Biochemist: The target is a DUF4286 domain-containing protein: MKGYLYNVTISGDRSCSDDLLYYVEHRLFPAWSEREGWSAAKLLRIPTPVEDGVSVALQFELASPALLEGFELIEDPLVTRVLELYGERVGFFPTLMEIIGR

The starting binder is a nanobody, numbered sequentially along its chain: QGQLVESGGGLVQPGGSLRLSCADAGDSFDYLVKAWYRQAPGKERELVARILNESFIFYADFVKGRFTISRDNAKSTLYLQMNSLKPEDTAMYYCARSAQLSLKESAMDYWGQGTRVTVSA

Predicted structure:
């Protein structure tokens, strides 16, 4: 059975690292984890030097790319809130991958 | 991956108008950020306008309501309507796009070749 991994890497510079991490952990990740068909949720911190800011990955397994239909990062109020608060200091990097090995 | 092709530049008198278009000739329709930048000779490239969706648009301060960015996703086309043009607007205008949701210039994945706008009497 084929499966997919939807990964969104979120980065923030040093000036907003603590606030961003708190927001992702307590608002964004829980909300995305409740989406129908988005399973095996993981919130991961990418080890980076503290002076470079923070980088986290939100990962979800999907049975099909169709489970992303109707989902757009820029239409999610939780995402646009982050952009309004932090501007150029944050970024979101979505990647959809097919699982070809376990 | 598509190609970005700008058009609509040219020579215009102060006070005139131009409409720039940027066609994405590829099949890349899920780019999250689209923008217009400009670069005058001897100057650094600068953001003119950025659009993520109709509720999230940014204009540089020098625009002062004179330019309007818009996009037509069905036609994969980005527009910049430029009114009340001034000699200071003379520059090469570039469209750019990113599959990342980031407001940084360095996050733009692909750039067009540019279209020249010249504003002189």
């Amino acid at each position: 059975m084929k499966g997919y991994l939807y990964n969104v890497t979120i980065s923030g510079d040093r000036s907003c690292s603590d606030d961003l991490l708190y927001y992702v952990e307590h608002r964004l990740f829980p909300a995305w984890s409740e989406r129908e068909g988005w399973s095996a949720a993981k919130l991961l911190r990418i080890p980076t030097p503290v002076e470079d800011g923070v980088s986290v990955a939100l990962q979800f397994e999907l049975a099909s790319p169709a489970l992303l239909e109707g989902f757009e990062l820029i239409e999610d109020p939780l995402v646009t809130r982050v952009l309004e608060l932090y501007g150029e200091r944050v970024g979101f990097f979505p990647t959809l991958m097919e699982i070809i090995g376990r | 991956q598509g190609q970005l092709v700008e058009s609509g530049g040219g020579l215009v008198q102060p006070g005139g108008s131009l409409r720039l278009s940027c066609a994405d000739a590829g099949d890349s329709f899920d780019y999250l950020v689209k923008a217009w930048y400009r670069q005058a000779p001897g100057k650094e490239r600068e953001l003119v306008a950025r659009i993520l969706n109709e509720s999230f648009i940014f204009y540089a301060d020098f625009v002062k309501g004179r330019f309007t960015i818009s996009r037509d996703n069905a036609k994969s086309t980005l527009y910049l309507q430029m009114n009340s043009l001034k000699p200071e607007d003379t520059a090469m205008y570039y469209c750019a796009r990113s599959a990342q949701l980031s407001l940084k210039e360095s996050a733009m994945d692909y750039w067009g070749q540019g279209t020249r706008v010249t504003v002189s009497a």

Structural biologist: Every structure and binding outcome here is computed, and none is measured.

Biochemist: Does L101W with K104D make this nanobody a better binder?

Structural biologist: No, it is predicted to be a far worse one. In the binder's CDR3 loop, L101 nestles against target L73, I74, L83 and F92 and shares a backbone hydrogen bond with F92, while binder K104 rests on target E88. The variant cannot be placed reliably. Tryptophan may be too bulky, or aspartate may repel E88.

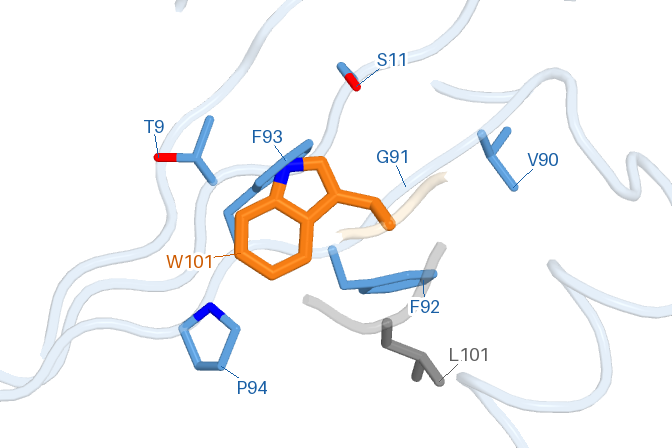
L101W overlaid on the earlier pose near target F92, F93 and P94, with the old side chain gray, the new one orange and target residues blue. Only one of the repeated predictions is pictured each time, with dashes for its possible hydrogen bonds; the text counts only contacts that most of the models share.

Biochemist: True or false: the L52W, F56T and K104Y variant would outperform the running best, still the starting design.

Structural biologist: False, it is expected to underperform badly. In the binder's CDR2, L52 originally touches target I74, and F56 covers the target's helical T80 and L83. No dependable complex emerges afterward. Enlarging one side chain and shrinking the other could spoil that fit, and K104Y also removes a positive charge beside target E88.

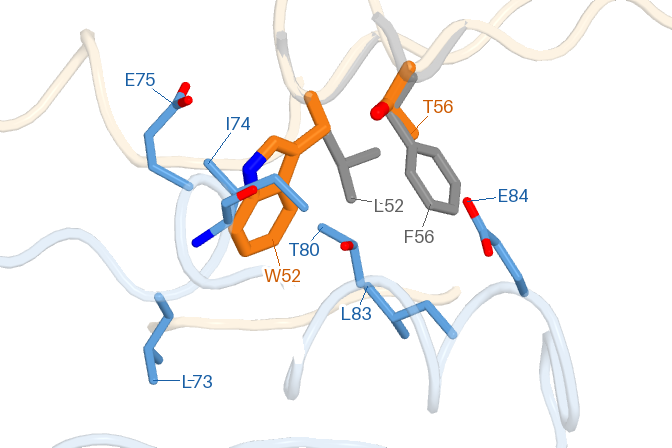
F56T and L52W overlaid on the earlier pose, with target I74, T80 and L83.

Biochemist: Do F56H and L103M strengthen binding?

Structural biologist: No, predicted binding gets much weaker. Histidine is more polar than phenylalanine and may suit target L83 poorly, while methionine replaces a leucine lying against target G87 and E88. The new arrangement is uncertain, so I cannot divide the blame.

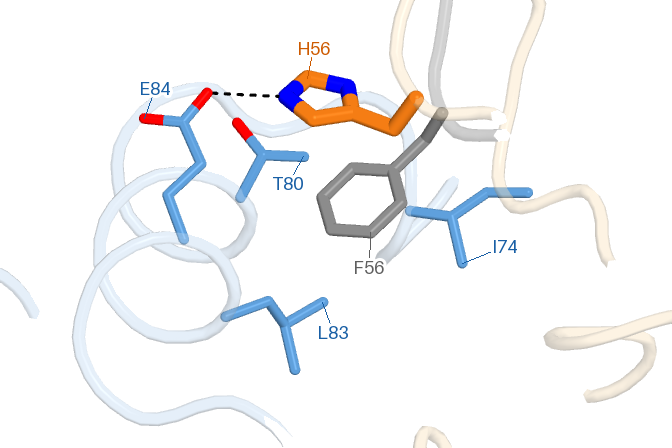
F56H beside target I74, T80, L83 and E84.

Biochemist: Do F56N and Q100L render the binder less effective?

Structural biologist: Yes, far less effective in the prediction. Binder Q100 starts against target F93, which leucine could plausibly suit too. Asparagine, however, offers target T80 and L83 little of the old ring's nonpolar surface. I suspect that loss, though there is no trustworthy pose to confirm it.

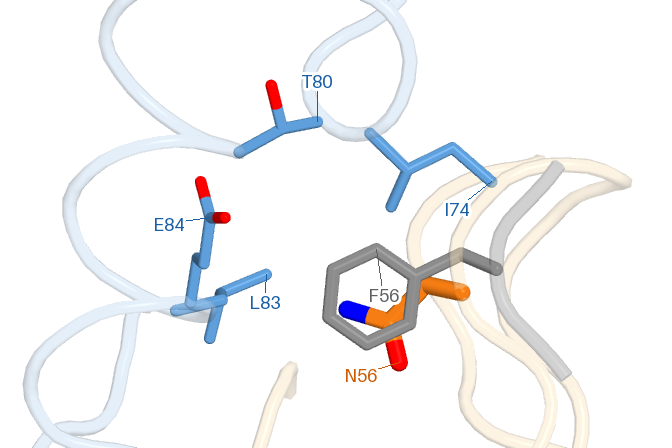
F56N beside target I74, T80, L83 and E84.

Biochemist: Is the combination of L52T, N53D, L101I and L103Y an upgrade?

Structural biologist: No, a large predicted downgrade. Binder N53 hydrogen-bonds to target E75 and the backbone of I74. Aspartate loses the donor group and brings a negative charge near E75. The other substitutions reshape three leucines that contact the target, and the binder's position becomes uncertain, so any of them could contribute.

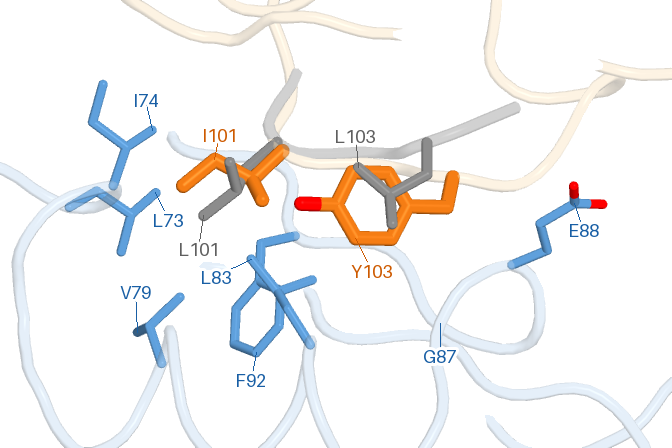
L101I and L103Y with target I74, L83, E88 and F92.

Biochemist: Is binding worse or better with F56L and Q100E?

Structural biologist: Much worse, as modelled, so the starting design remains the running best. Leucine offers target T80 and L83 a smaller hydrophobic side chain, and glutamate puts a charge beside target F93. Without a credible complex, the contacts don't reveal which matters.

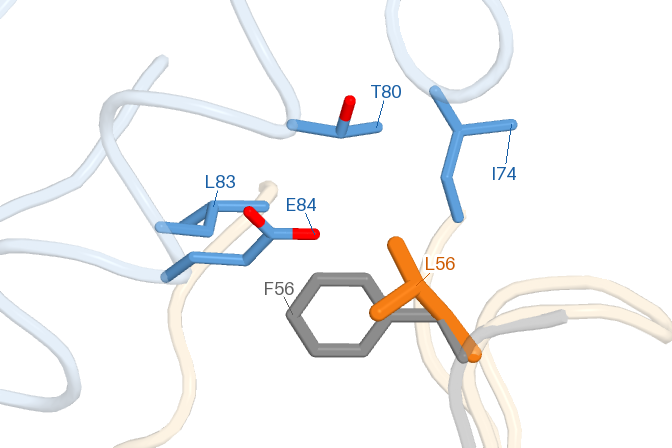
F56L beside target I74, T80, L83 and E84.

Biochemist: Do L52V, S55R and F56L make it a better binder?

Structural biologist: Yes, they are predicted to, and this design becomes the running best. Binder S55 has no stable partner, whereas R55 lies along target T80 and forms a salt bridge with E84. Binder V52 keeps the contact with target I74, and L56 reaches target T80, L83 and E84. Binder N53 also trades its hydrogen bond to target E75 for one to T80.

The salt bridge is an attractive explanation, since arginine's long chain can cross the helix surface to meet an acid, but the substitutions arrive together. Leucine is evidently acceptable at binder position 56 in this company.

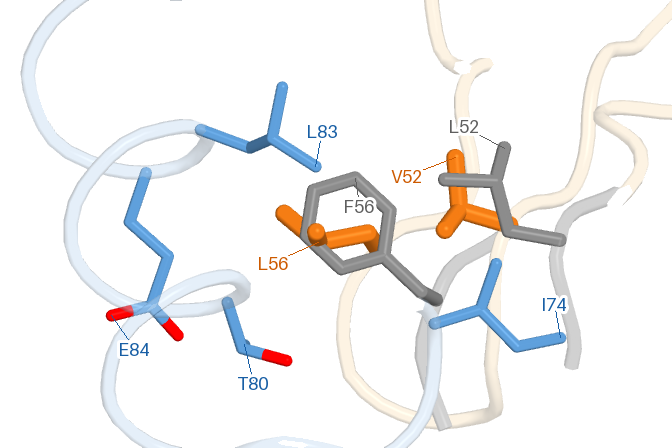
F56L and L52V with target I74, T80, L83 and E84.

Biochemist: True or false: adding V52W, L103Y and K104R would outperform that running best.

Structural biologist: False, the design is predicted to fall far short. Large aromatic rings replace binder V52, against target I74, and binder L103, against target G87 and E88. Arginine preserves the charge near E88, so crowding by the rings seems likelier, although no reliable pose shows it.

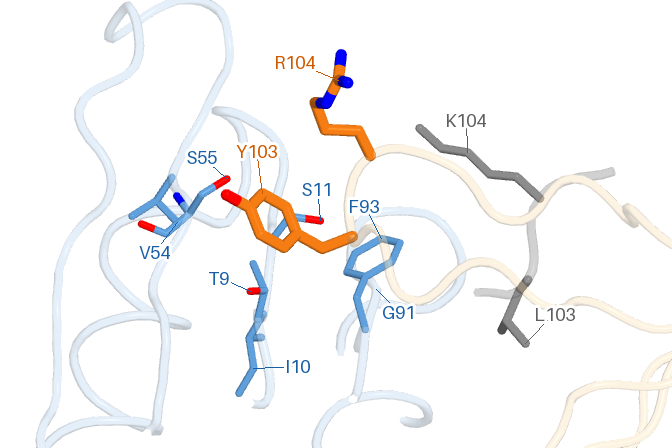
L103Y and K104R overlaid on the earlier pose, with target T9, S11, G91 and F93.

Biochemist: Do N53L, L56Y, Q100L and L101I strengthen binding?

Structural biologist: No, computed binding weakens sharply, and the binder finds no convincing position. Leucine's side chain cannot reproduce the hydrogen bonds from binder N53 to target T80 and the I74 backbone. The other substitutions alter side chains facing target L83, F92 and F93, so the damage may be shared.

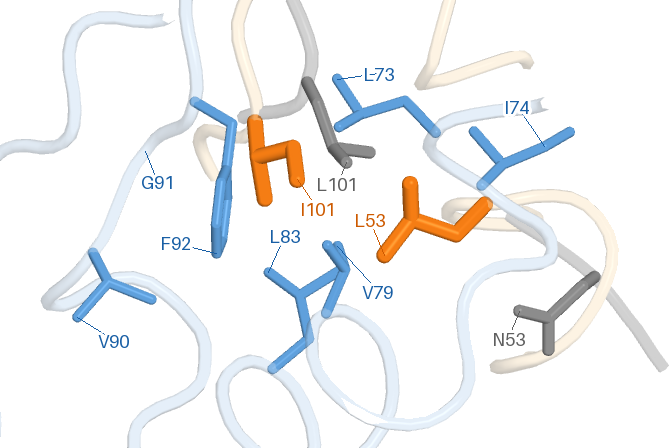
L101I and N53L overlaid on the earlier pose, with target L73, I74, L83 and F92.

Biochemist: Do Y31R and Q100E render the binder less effective?

Structural biologist: No, more effective by prediction, and both are carried forward. In the binder's CDR1, Y31 has no persistent contact, and R31 only grazes target I74. Binder E100 leans on target F93 just as glutamine does. The clearer change is at binder F29, which now settles against target Y6 and L96.

That extra hydrophobic contact may explain the gain, though I cannot assign it to either substitution. Q100E and F56L, unfavorable as a pair in the starting design, now coexist in the running best, so their surroundings appear to matter.

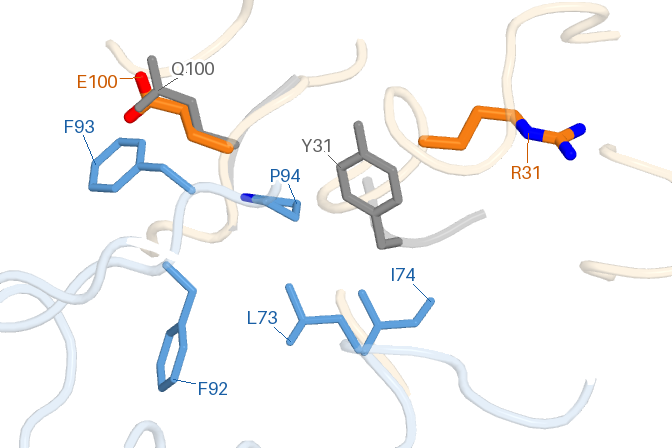
Q100E and Y31R with target I74, F93 and P94.

Biochemist: Is the set L56N, L101D, S102T and L103I an upgrade?

Structural biologist: No, a steep downgrade in the prediction. Binder L56 and L101 both meet target L83, and both become polar. Burying aspartate among target L73, I74 and F92 should be especially costly. Binder S102 only skims target V90, and L103I keeps a hydrophobic group, so those look milder, but the resulting geometry is unresolved.

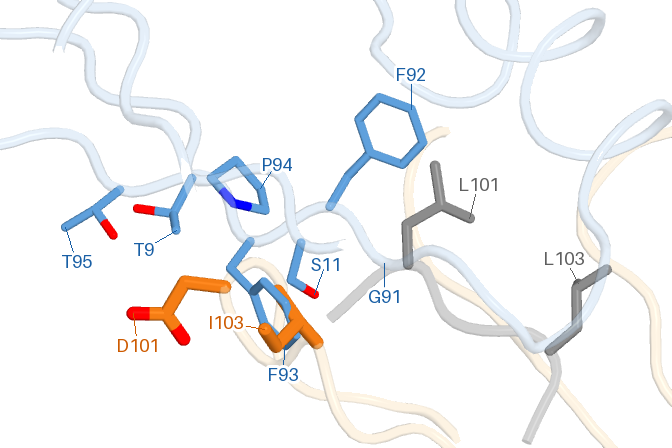
L101D and L103I overlaid on the earlier pose, with target G91, F92, F93 and P94.

Biochemist: Is binding worse or better with A99E, S102T and K104R?

Structural biologist: Worse, as computed. Binder A99 brushes target P94, and E99 adds a faint touch on target F93. Binder T102 similarly grazes target G91 as well as V90, and R104 keeps lysine's contact with target E88. Elsewhere, binder L56 loses contact with target T80. That may contribute, but the local contacts offer no clear explanation.

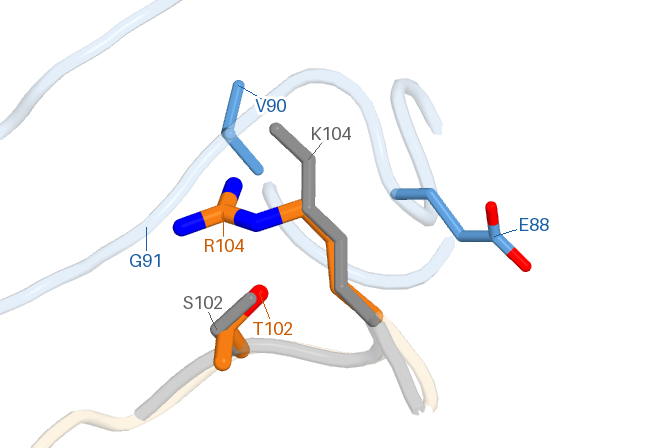
K104R and S102T with target E88, V90 and G91.

Biochemist: Do N53T, R55G and L101I make it a better binder?

Structural biologist: No, a far worse one is predicted. Glycine removes the side chain that pairs with target E84, and threonine may not reach asparagine's hydrogen-bond partners, target I74 and T80. Isoleucine branches closer to the backbone than leucine and may fit poorly beside target F92. These are inferences, as the variant has no well-defined placement.

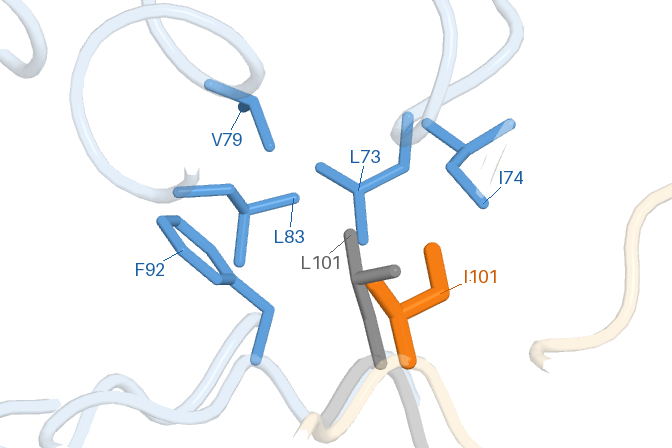
L101I among target L73, I74, V79, L83 and F92.

Biochemist: True or false: the V52I, R55S, L56F and A99E variant would outperform the running best.

Structural biologist: False, it is expected to underperform by a wide margin. Binder I52 still meets target I74, and F56 still covers target T80, L83 and E84. But binder S55 and E99 make no lasting contacts, so the salt bridge to target E84 is gone. Binder N53 also loses its bond to target T80, and binder F29 leaves target Y6 and L96. Keeping the packing on the helix apparently cannot offset those losses.

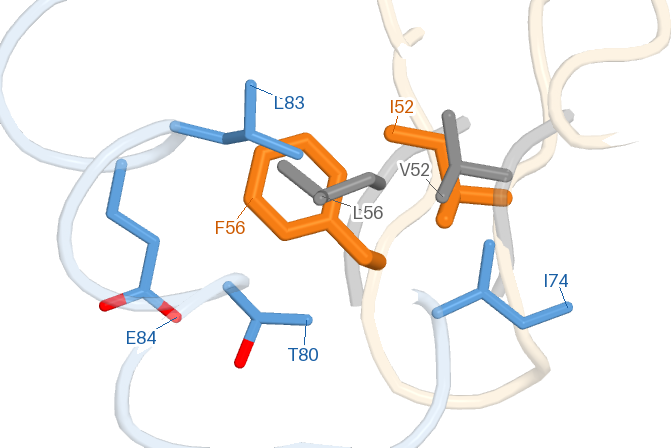
L56F and V52I with target I74, T80, L83 and E84.

Biochemist: Do K34M, F58K, A99E and S102T strengthen binding?

Structural biologist: Yes, they strengthen predicted binding, and all four join the running best. Binder position 34 has no stable target contact before or after. Binder K58, unlike F58, just reaches target E88, where its positive charge could help. Binder E99 lightly touches target F93 and P94, T102 skims target V90, and binder F29 gains a contact with target T95.

A99E and S102T also appear in a losing design, which hints that K34M or F58K helps here, or that K104R hurts there. Such faint contacts cannot settle it.

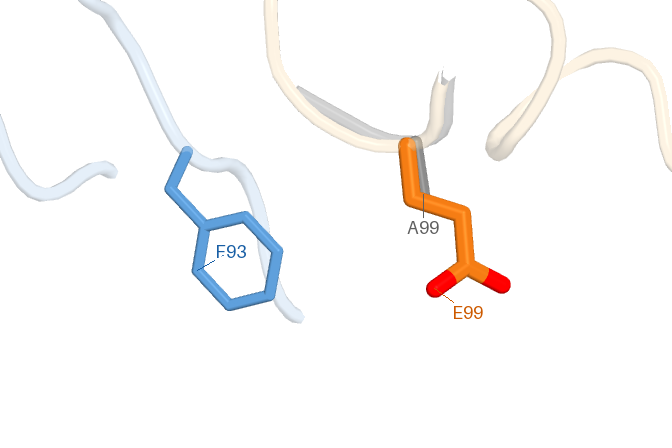
A99E beside target F93.

Biochemist: Do N53M and R55I render the binder less effective?

Structural biologist: Yes, far less effective as modelled, with no dependable pose. These nonpolar side chains can supply neither the hydrogen bonds to target I74 and T80 nor the salt bridge to E84. This stretch of the target seems to need polar partners as well as hydrophobic cover.

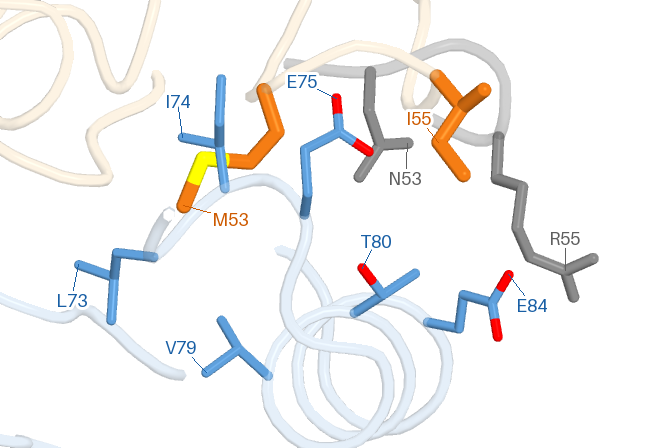
N53M and R55I overlaid on the earlier pose, with target I74, E75, T80 and E84.

Biochemist: Is F29Y with L56T and L101F an upgrade?

Structural biologist: No, a major predicted downgrade. Binder F29 lies against target Y6, P94, T95 and L96, where an added hydroxyl may be hard to accommodate. Threonine offers target T80 and L83 less nonpolar surface, and phenylalanine may overfill the space beside target F92. The complex is too uncertain to separate these effects.

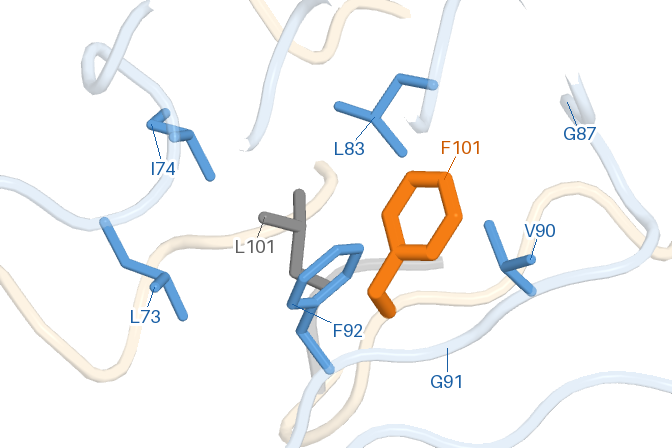
L101F among target L73, I74, L83 and F92.

Biochemist: Is binding worse or better with F29D, L32I, L56F and L101F?

Structural biologist: Far worse, by prediction. Aspartate removes the ring that meets target Y6 and L96, and L32I reshapes a side chain touching target I74 and P94. The two new phenylalanines add bulk where leucines adjoin target L83. No reliable arrangement emerges, so no single cause can be named.

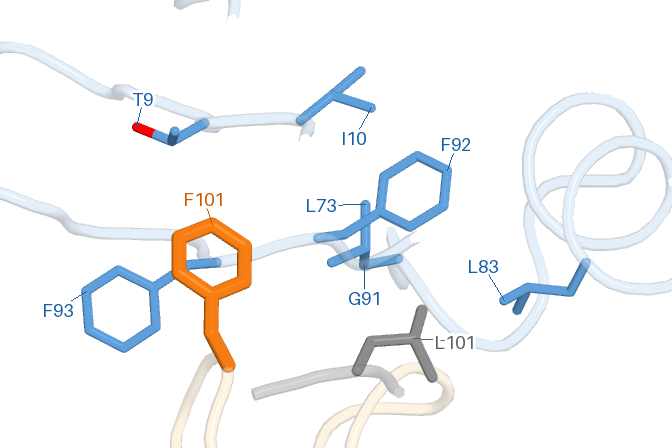
L101F overlaid on the earlier pose, with target L73, L83, F92 and F93.

Biochemist: Which design is best overall?

Structural biologist: The one carrying Y31R, K34M, L52V, S55R, F56L, F58K, A99E, Q100E and S102T. It is predicted to bind far better than the start, with a confidently modelled interface. Its sequence is: QGQLVESGGGLVQPGGSLRLSCADAGDSFDRLVMAWYRQAPGKERELVARIVNERLIKYADFVKGRFTISRDNAKSTLYLQMNSLKPEDTAMYYCARSEELTLKESAMDYWGQGTRVTVSA

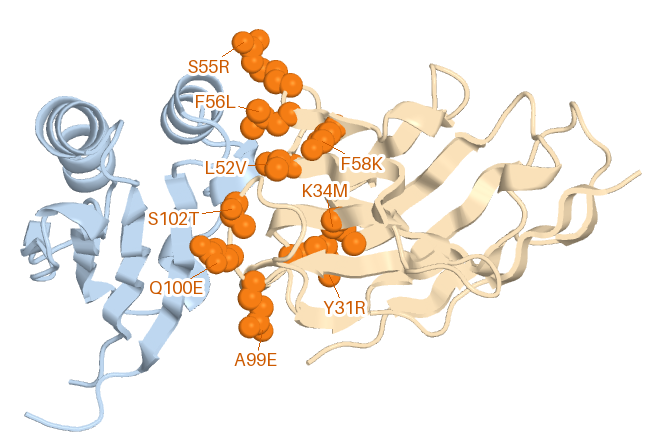
The whole final complex, with the target pale blue, the binder pale orange and side chains that differ from the start as orange spheres.

Biochemist: What does this target want from a binder?

Structural biologist: The predictions favor closely fitted hydrophobic side chains. Binder L101 sits among target L73, I74, L83 and F92, with a backbone hydrogen bond to F92. Binder F29 lays an aromatic ring on the target strands around Y6 and L96. The binder's aliphatic L32 and V52 cover target I74, while its L56 and L103 flank target L83.

They also favor specific polar partners: binder N53 to hydrogen-bond with target T80 and the I74 backbone, binder R55 to pair with target E84, and binder K104 beside target E88.

They disfavor designs that replace binder L101, N53 or F29, remove R55, or put tryptophan at 52, tyrosine at 103 or a polar residue at 56. Every design changes several residues at once, so these preferences describe combinations, and each position's share remains an inference.